Interviewer: The target is the TIR domain of the Arabidopsis thaliana disease resistance protein RPS4: PQHQVFINFRGADLRRRFVSHLVTALKLNNINVFIDDYEDRGQPLDVLLKRIEESKIVLAIFSGNYTESVWCVRELEKIKDCTDEGTLVAIPIFYKLEPSTVRDLKGKFGDRFRSMAKGDERKKKWKEAFNLIPNIMGITIDKKSVESEKVNEIVKAVKTAL

The starting minibinder is: MEEKIKEQKKKLEEILKNKSKYDSIIAQIPAKVKPDALLTVRALKIGEEKPIKVEVPASVLIEQLAKKFGKKFSKKKLKNVAIFNN

Backbone model:
């Protein structure tokens, strides 16, 4: 059947390390996962947006370079639309970022967003998504975190949401 | 019906008060939800395999979240949220 979890993220380093371990842990727990980064090719954006619509849960992984990708932010917009309708649960994950940095578009994270979104009519809606999706305690991963423990925490959150 | 809602409200209050005993607590509040619509809160107790489910009116869930998390949650900002623990 279709995937239950969509992973929204950016970055090859994150893909090869944290995200790969997360995907493995989800699969070991019999959780079907969609991740776009298969075989060094990306899917068309329309396909990714449809995969989000079909998902029960989205893991939105915010990292320093996240806002450089208009595609990640377009996916986030879709995630917000679906959560507004009540059709999926978004679980924000703050990878070496403070939740307030994402919520309020602070620092380099915000600068990268404003540069990417310059002149884009969707900027206001995107700001709303960043402000609202990390609204309650997400899962934060900092330098002191044991990443395997954080992966387990995420798996338990997914199991709870299913 | 009213007694069942009181029971579920009490269960929700206990879960939120004792959140350290849970691996995670998840609820979703759609942006356009009627105050009397029943919403499900899911909580996975540490050591358990299946989450417990509590059904409360949206107005009750919003009130309890505002109470527990203070000014992080104005009622206008509580729409479409999920709660995660730990």
């Amino acid at each position: 059947p279709q995937h239950q979890v969509f992973i929204n993220f950016r970055g090859a380093d994150l893909r090869r390390r944290f995200v790969s371990h997360l995907v493995t842990a989800l699969k070991l727990n019999n959780i079907n996962v969609f991740i776009d980064d298969y075989e060094d090719r990306g899917q068309p954006l329309d396909v990714l947006l449809k995969r989000i619509e079909e998902s029960k849960i989205v893991l939105a992984i915010f990292s320093g370079n996240y806002t450089e990708s208009v595609w990640c932010v377009r996916e986030l917009e879709k995630i917000k639309d679906c959560t507004d309708e009540g059709t999926l649960v978004a679980i924000p994950i703050f990878y070496k970022l403070e939740p307030s940095t994402v919520r309020d578009l602070k620092g380099k994270f915000g600068d990268r967003f404003r540069s990417m979104a310059k002149g884009d009519e969707r900027k206001k809606k995107w700001k709303e998504a960043f402000n609202l999706i990390p609204n309650i305690m997400g899962i934060t991963i900092d330098k002191k975190s044991v990443e395997s423990e954080k992966v387990n925490e995420i798996v338990k959150a997914v199991k709870t949401a299913l | 019906m009213e007694e069942k809602i009181k029971e579920q409200k009490k269960k929700l209050e206990e879960i939120l008060k004792n959140k350290s005993k849970y691996d995670s607590i998840i609820a979703q509040i759609p942006a356009k939800v009627k105050p009397d619509a029943l919403l499900t809160v899911r909580a996975l107790k540490i050591g358990e395999e299946k989450p417990i489910k509590v059904e409360v009116p949206a107005s009750v869930l919003i009130e309890q979240l505002a109470k527990k998390f203070g000014k992080k949650f104005s009622k206008k900002k509580l729409k479409n949220v999920a709660i995660f623990n730990n």

All structures and binding outcomes here are computed predictions, not laboratory measurements.

What does A82L, on the binder's fourth strand, do in the first trial?

Designer: Predicted binding is about the same. Alanine only grazes target I136, and leucine grazes I136 and M137, so the larger hydrophobic side chain seems to find little to settle against in this pose. Binder Q28 gains a hydrogen bond to the backbone of target T83, with no evident benefit. The starting design remains the template, the best so far.

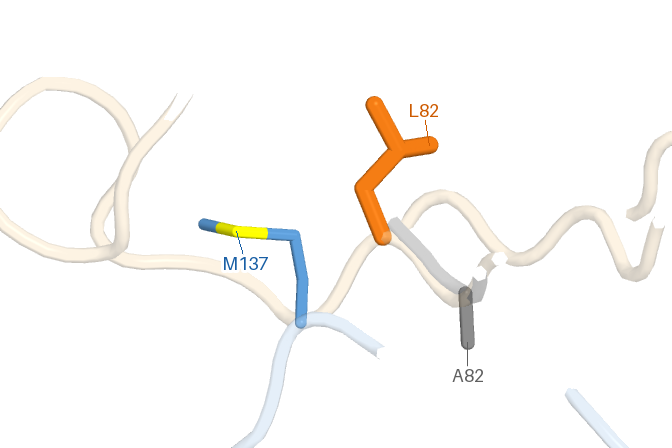
A82L near target M137, with the old binder laid onto the new pose, the old side chain gray, the new one orange and the target blue. Throughout, dashed lines are the polar contacts of just the one model drawn; the discussion ignores those that don't recur across predictions.

Interviewer: And A82I at the same position?

Designer: It too leaves predicted affinity essentially unchanged. A faint contact with target I136 gives way to an equally faint one with M137, and the template keeps alanine.

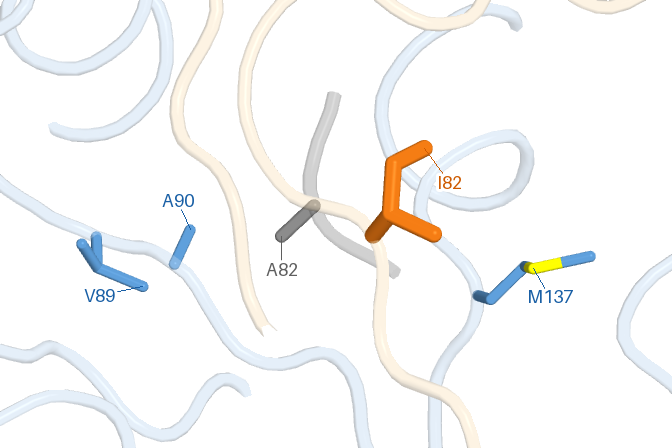
A82I beside target V89, A90 and M137.

Interviewer: What about L44F, on the second strand?

Designer: Predicted binding is far weaker. Leucine rests against T160 on a target helix, whereas the phenylalanine variant cannot be placed reliably on the target. A rigid aromatic ring may fit poorly there, but there are no dependable new contacts to confirm it.

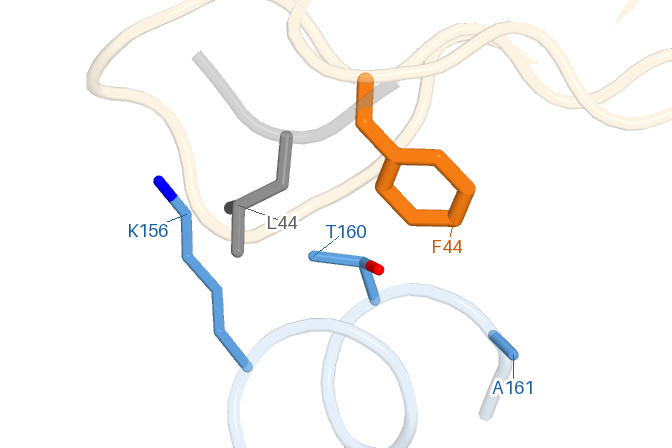
L44F with target K156, T160 and A161.

Interviewer: How does L44S fare together with the loop mutation P51E?

Designer: The pair is predicted to be very harmful. Both original residues lie against target T160, and the variant has no trustworthy pose. Replacing nonpolar side chains with a small polar one and a charged one may undo that packing, though the trial cannot divide the blame.

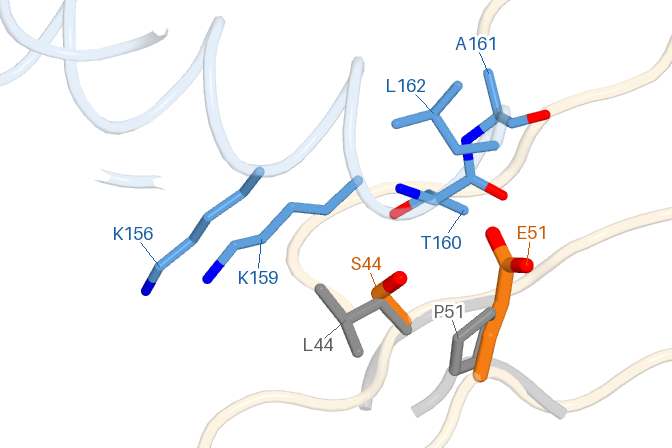
L44S and P51E laid onto the earlier design's pose, near target K156, K159, T160 and A161.

Interviewer: What happens with S24R, on the first strand?

Designer: Predicted affinity is lower. Serine sits against target T160 and hydrogen-bonds to it, while arginine leaves the binder's placement uncertain. The spot plausibly has too little room for a long, charged side chain.

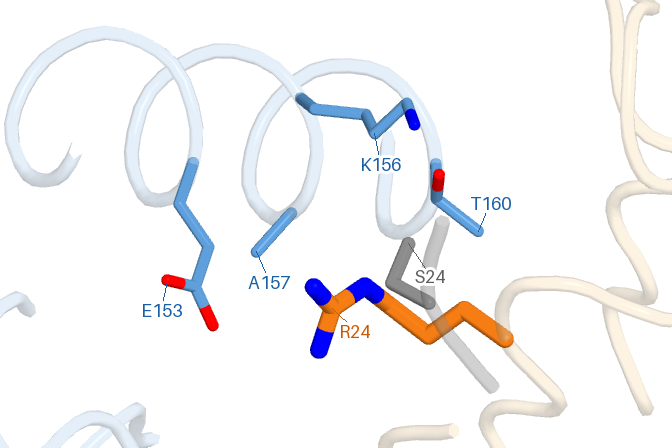
S24R among target E153, K156, A157 and T160.

Interviewer: And S24A combined with N80Y, on the fourth strand?

Designer: Together they are predicted to be harmless, but bring no gain. A24 still touches target T160 without the hydrogen bond. Y80 keeps asparagine's contact with target T83 and its hydrogen bond to D84, and also reaches L132 and I136. Binder Q28 adds a bond to the target's T83 backbone. Gains and losses may cancel, or each may matter little. The template stays.

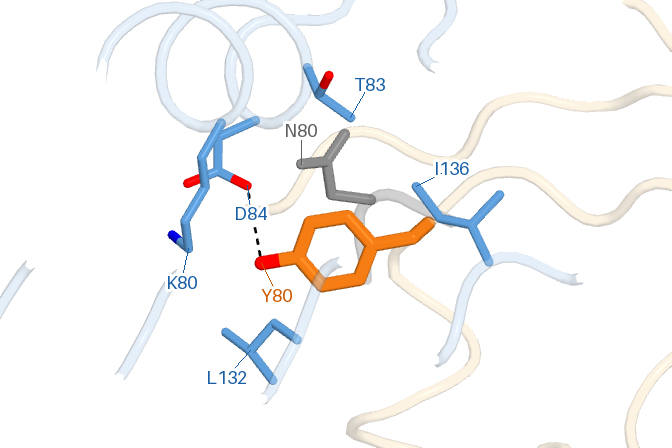
N80Y with target T83, D84, L132 and I136.

Interviewer: What does R42A do on the second strand?

Designer: The modelled interaction gets much weaker. Arginine lies against target T160 and A161, and with alanine no reliable pose emerges. Its long side chain probably supplies packing at this helix end that a methyl group cannot.

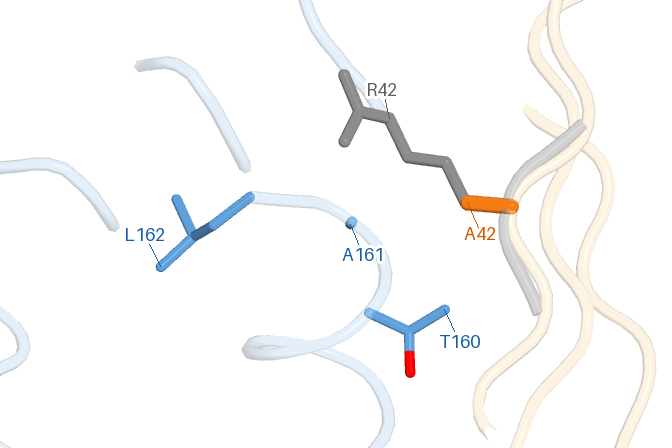
R42A laid onto the earlier design's pose, beside target T160, A161 and L162.

Interviewer: How about I26R, on the first strand?

Designer: It is predicted to diminish binding sharply. Isoleucine nestles against target A157, T160 and A161, and the arginine variant has no convincing placement. That largely nonpolar patch likely offers nothing to compensate for burying a charge.

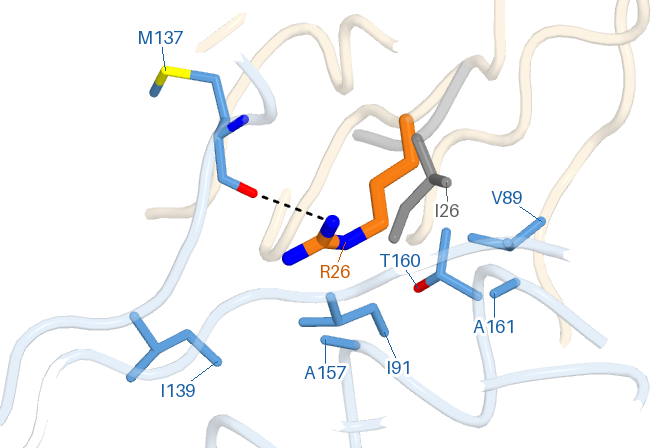
I26R amid target V89, I91, A157, T160 and A161.

Interviewer: What comes of S24V with N80Q?

Designer: Predicted binding is stronger, and this pair enters the template. Valine gives up serine's hydrogen bond but contacts target K156 and A157 as well as T160. Residue 80 leaves target T83 and D84 for the strand residues V89 and A90, hydrogen-bonding to the A90 backbone. Elsewhere, binder K79 meets target D84 and binder F84 meets target I139, while binder I26 loses target A157. Valine's broader packing or glutamine's longer reach could be responsible, as neither is tested alone.

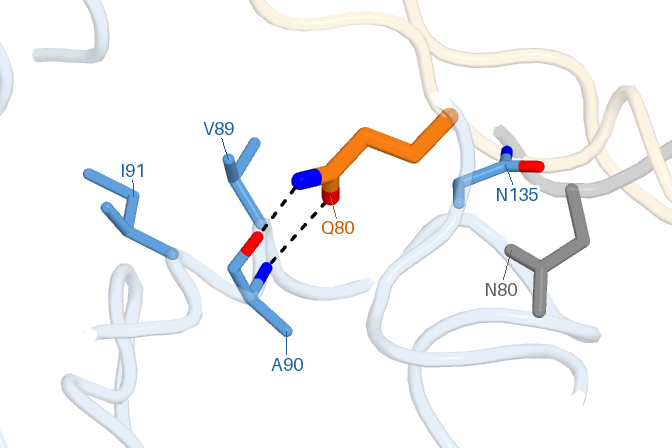
N80Q near target V89, A90, I91 and N135, with the old binder laid onto the new pose.

Interviewer: On that template, what does L44I do?

Designer: Predicted affinity drops. Leucine here contacts target K156, whereas isoleucine contacts T160. The two have the same size and similar hydrophobicity, so shape probably matters, with branching next to the backbone changing where the side chain can reach.

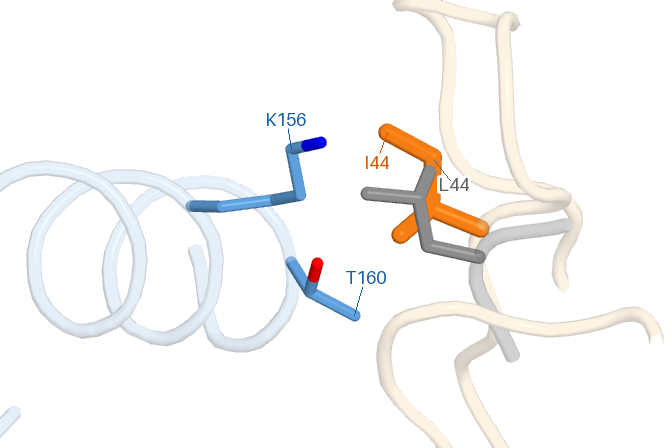
L44I with target K156 and T160.

Interviewer: And R42V?

Designer: That mutation is predicted to be harmful. Where arginine covers target T160 and A161, valine only brushes T160, and binder P51 also loses its contact with that threonine. As with alanine, the side chain appears too short, and being hydrophobic does not make up for it.

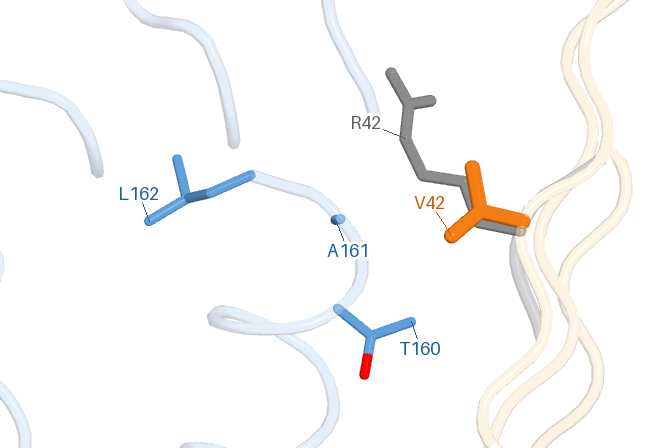
R42V next to target T160, A161 and L162.

Interviewer: What about Q80M and I83M, both on the fourth strand?

Designer: The modelled interaction holds about level, so neither is kept. M80 loses the hydrogen bond to target A90 but still touches V89 and A90 and adds I136. Binder residue 83 lies against target M137 either way. The contacts of binder Q28 with target G86 and binder K79 with target D84 disappear. Extra nonpolar packing may offset these losses.

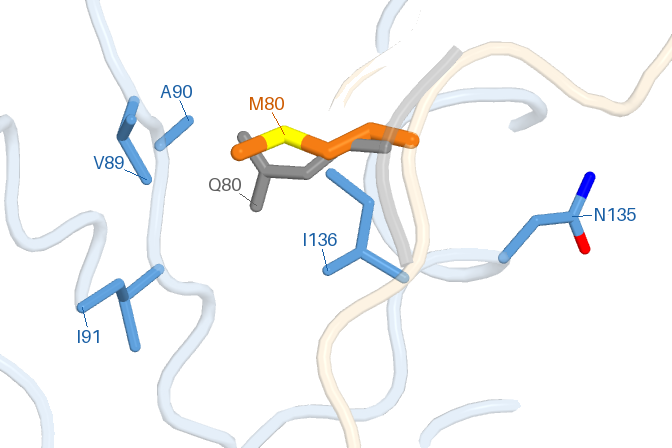
Q80M among target V89, A90, I91, N135 and I136.

Interviewer: How does Q28T, on the first strand, turn out?

Designer: Predicted binding is weaker. Glutamine touches target G86 and hydrogen-bonds to the L88 backbone, while threonine only skims T83, L88 and V89. Binder I26 also loses target T160, and binder K79 loses target D84. The cost may come from this wider loosening rather than from the hydrogen bond itself.

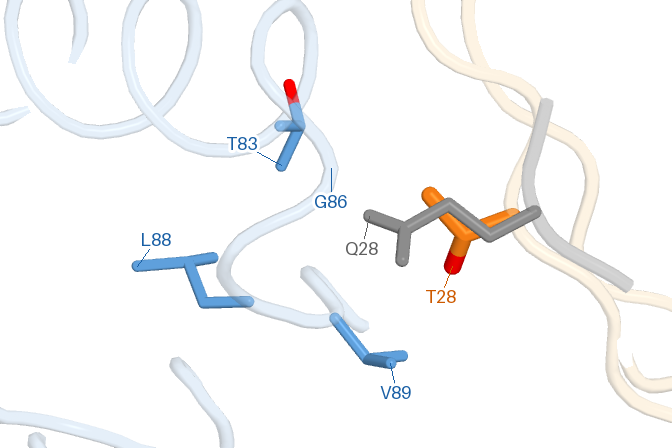
Q28T with target T83, G86, L88 and V89.

Interviewer: What does K79S do, in the loop before the fourth strand?

Designer: It is predicted to boost binding, and it joins the template. Lysine simply rests against target D84, whereas serine contacts both T83 and D84 and hydrogen-bonds to T83. Binder Q28 trades its packing against target G86 for a hydrogen bond to that residue's backbone, and binder Q80 loses target V89. A small hydroxyl side chain seems to suit a close approach to this polar helix end.

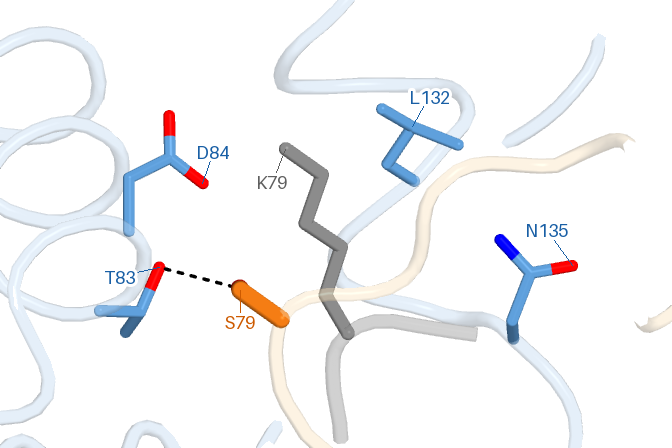
K79S near target T83, D84, L132 and N135.

Interviewer: And V81A, on the fourth strand?

Designer: The modelled interaction gets weaker. Valine sits against target I136, while alanine scarcely reaches N135 and I136. Binder S79 loses its hold on target T83 and binder Q28 its bond to target G86, although binder V24 picks up target K156. Valine's hydrophobic contact may help steady the neighbouring interface, and the template retains it.

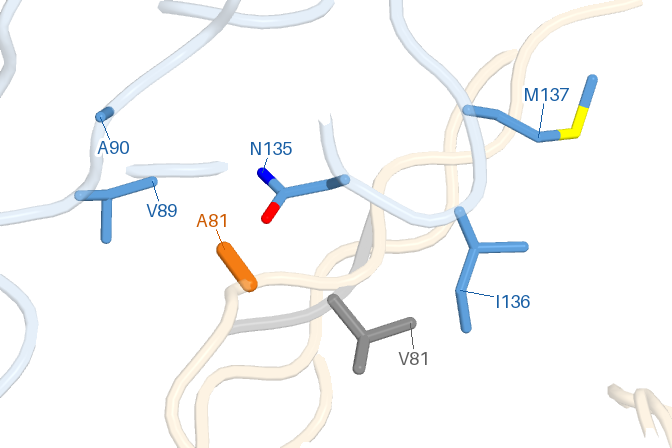
V81A beside target N135, I136 and M137.

Interviewer: What does A82L do on the current template?

Designer: Predicted affinity is much higher, and leucine is carried forward. Alanine here makes a backbone-to-backbone hydrogen bond with target M137. Leucine instead packs against target I91 and N135, with its backbone hydrogen-bonded to N135. Binder I26 gains target V89, and binder S79 switches its hydrogen bond from target T83 to D84.

The same mutation makes no real difference on the starting design, so its value depends on the mutations adopted since. They plausibly position the strand so that leucine can reach the hydrophobic side chain of target I91.

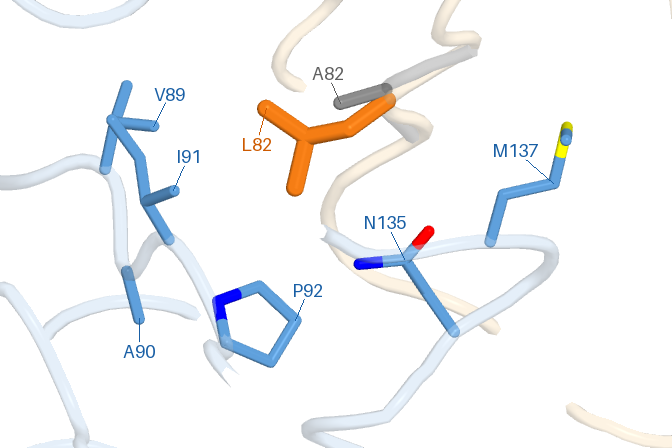
A82L among target V89, I91, P92, N135 and M137.

Interviewer: What happens when Q28Y is paired with P51L?

Designer: Predicted binding is far weaker. Tyrosine lies against target G86 and keeps the hydrogen bond to its backbone, but lacks glutamine's contacts with L88 and V89. L51 touches target T160 just as proline does. Binder I26 loses target V89, binder P30 loses target G86, and binder A31 loses its backbone bond with target D84. New contacts from binder R42 and K77, to target A161 and L132 respectively, do not compensate. The bulky ring may displace the adjoining binder loop, but P51L could also contribute.

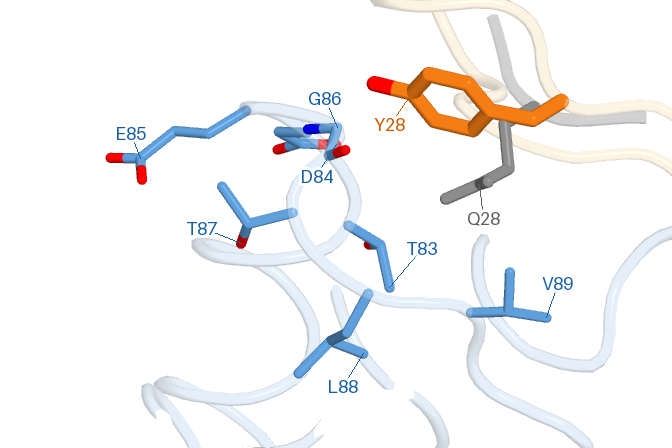
Q28Y alongside target D84, G86, L88 and V89.

Interviewer: And Q28P by itself?

Designer: Predicted affinity is about unchanged, so the template keeps glutamine. Proline loses the hydrogen bonds to target G86 and L88 and only grazes V89. Binder K76 gains a hydrogen bond to the target's N131 backbone and binder S79 gains one to target T83, while binder F84 loses target A157. Glutamine's bonds therefore look dispensable here. The contacts do not clearly explain why proline is tolerated when threonine, on an earlier template, is not.

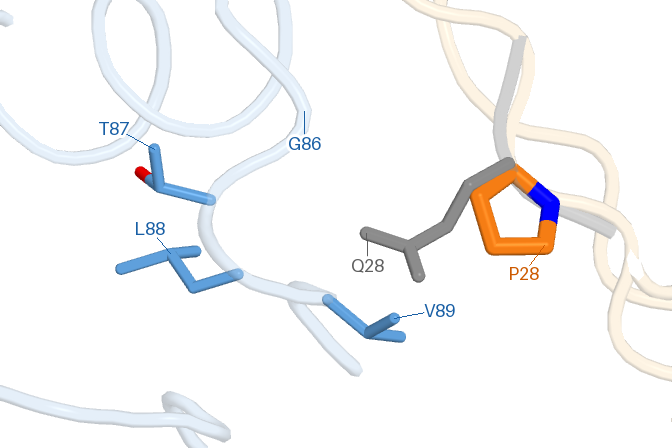
Q28P with target G86, T87, L88 and V89.

Interviewer: Which design comes out best overall?

Designer: The one carrying S24V, K79S, N80Q and A82L. Its predicted binding is far stronger than the starting design's, and its interface is modelled with confidence. Its sequence is: MEEKIKEQKKKLEEILKNKSKYDVIIAQIPAKVKPDALLTVRALKIGEEKPIKVEVPASVLIEQLAKKFGKKFSKKKLSQVLIFNN

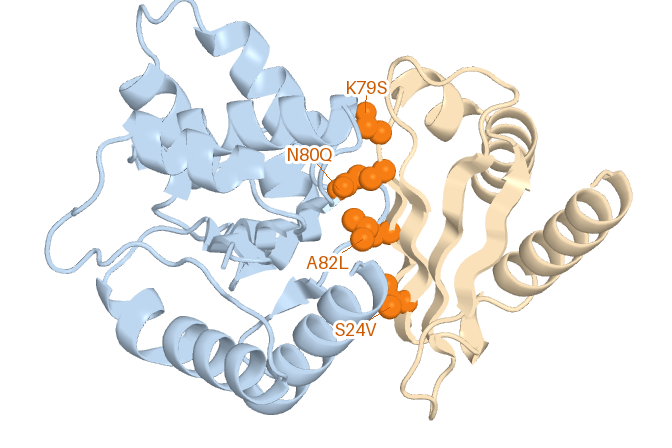
The whole final complex, with the target pale blue, the binder pale orange and the side chains that differ from the start as orange spheres.

Interviewer: What does this target want from a binder?

Designer: The predictions favor well-fitted packing against the target helix from K156 to A161. On the binder, that means a compact residue such as valine at 24, isoleucine at 26, the long arginine at 42 and leucine at 44. Binder P51 adds packing, and binder D23, never varied, forms a salt bridge with target K156.

Across target I91 and N135 to I139, they favor hydrophobic side chains on the binder's fourth strand: V81, L82 and the untested F84. Position 80 lies against target A90 and appears to accept glutamine or methionine. Beside target T83 and D84, a small polar serine at binder 79 is preferred to lysine. Near target G86 to V89, binder 28 takes glutamine or proline.

The predictions disfavor arginine at 24 or 26, shorter side chains at 42 or 81, phenylalanine or isoleucine at 44, and threonine at 28, as well as the pairs L44S with P51E and Q28Y with P51L. They also favor revisiting a neutral mutation once its neighbours change, since leucine at 82 is predicted to help only on the later template.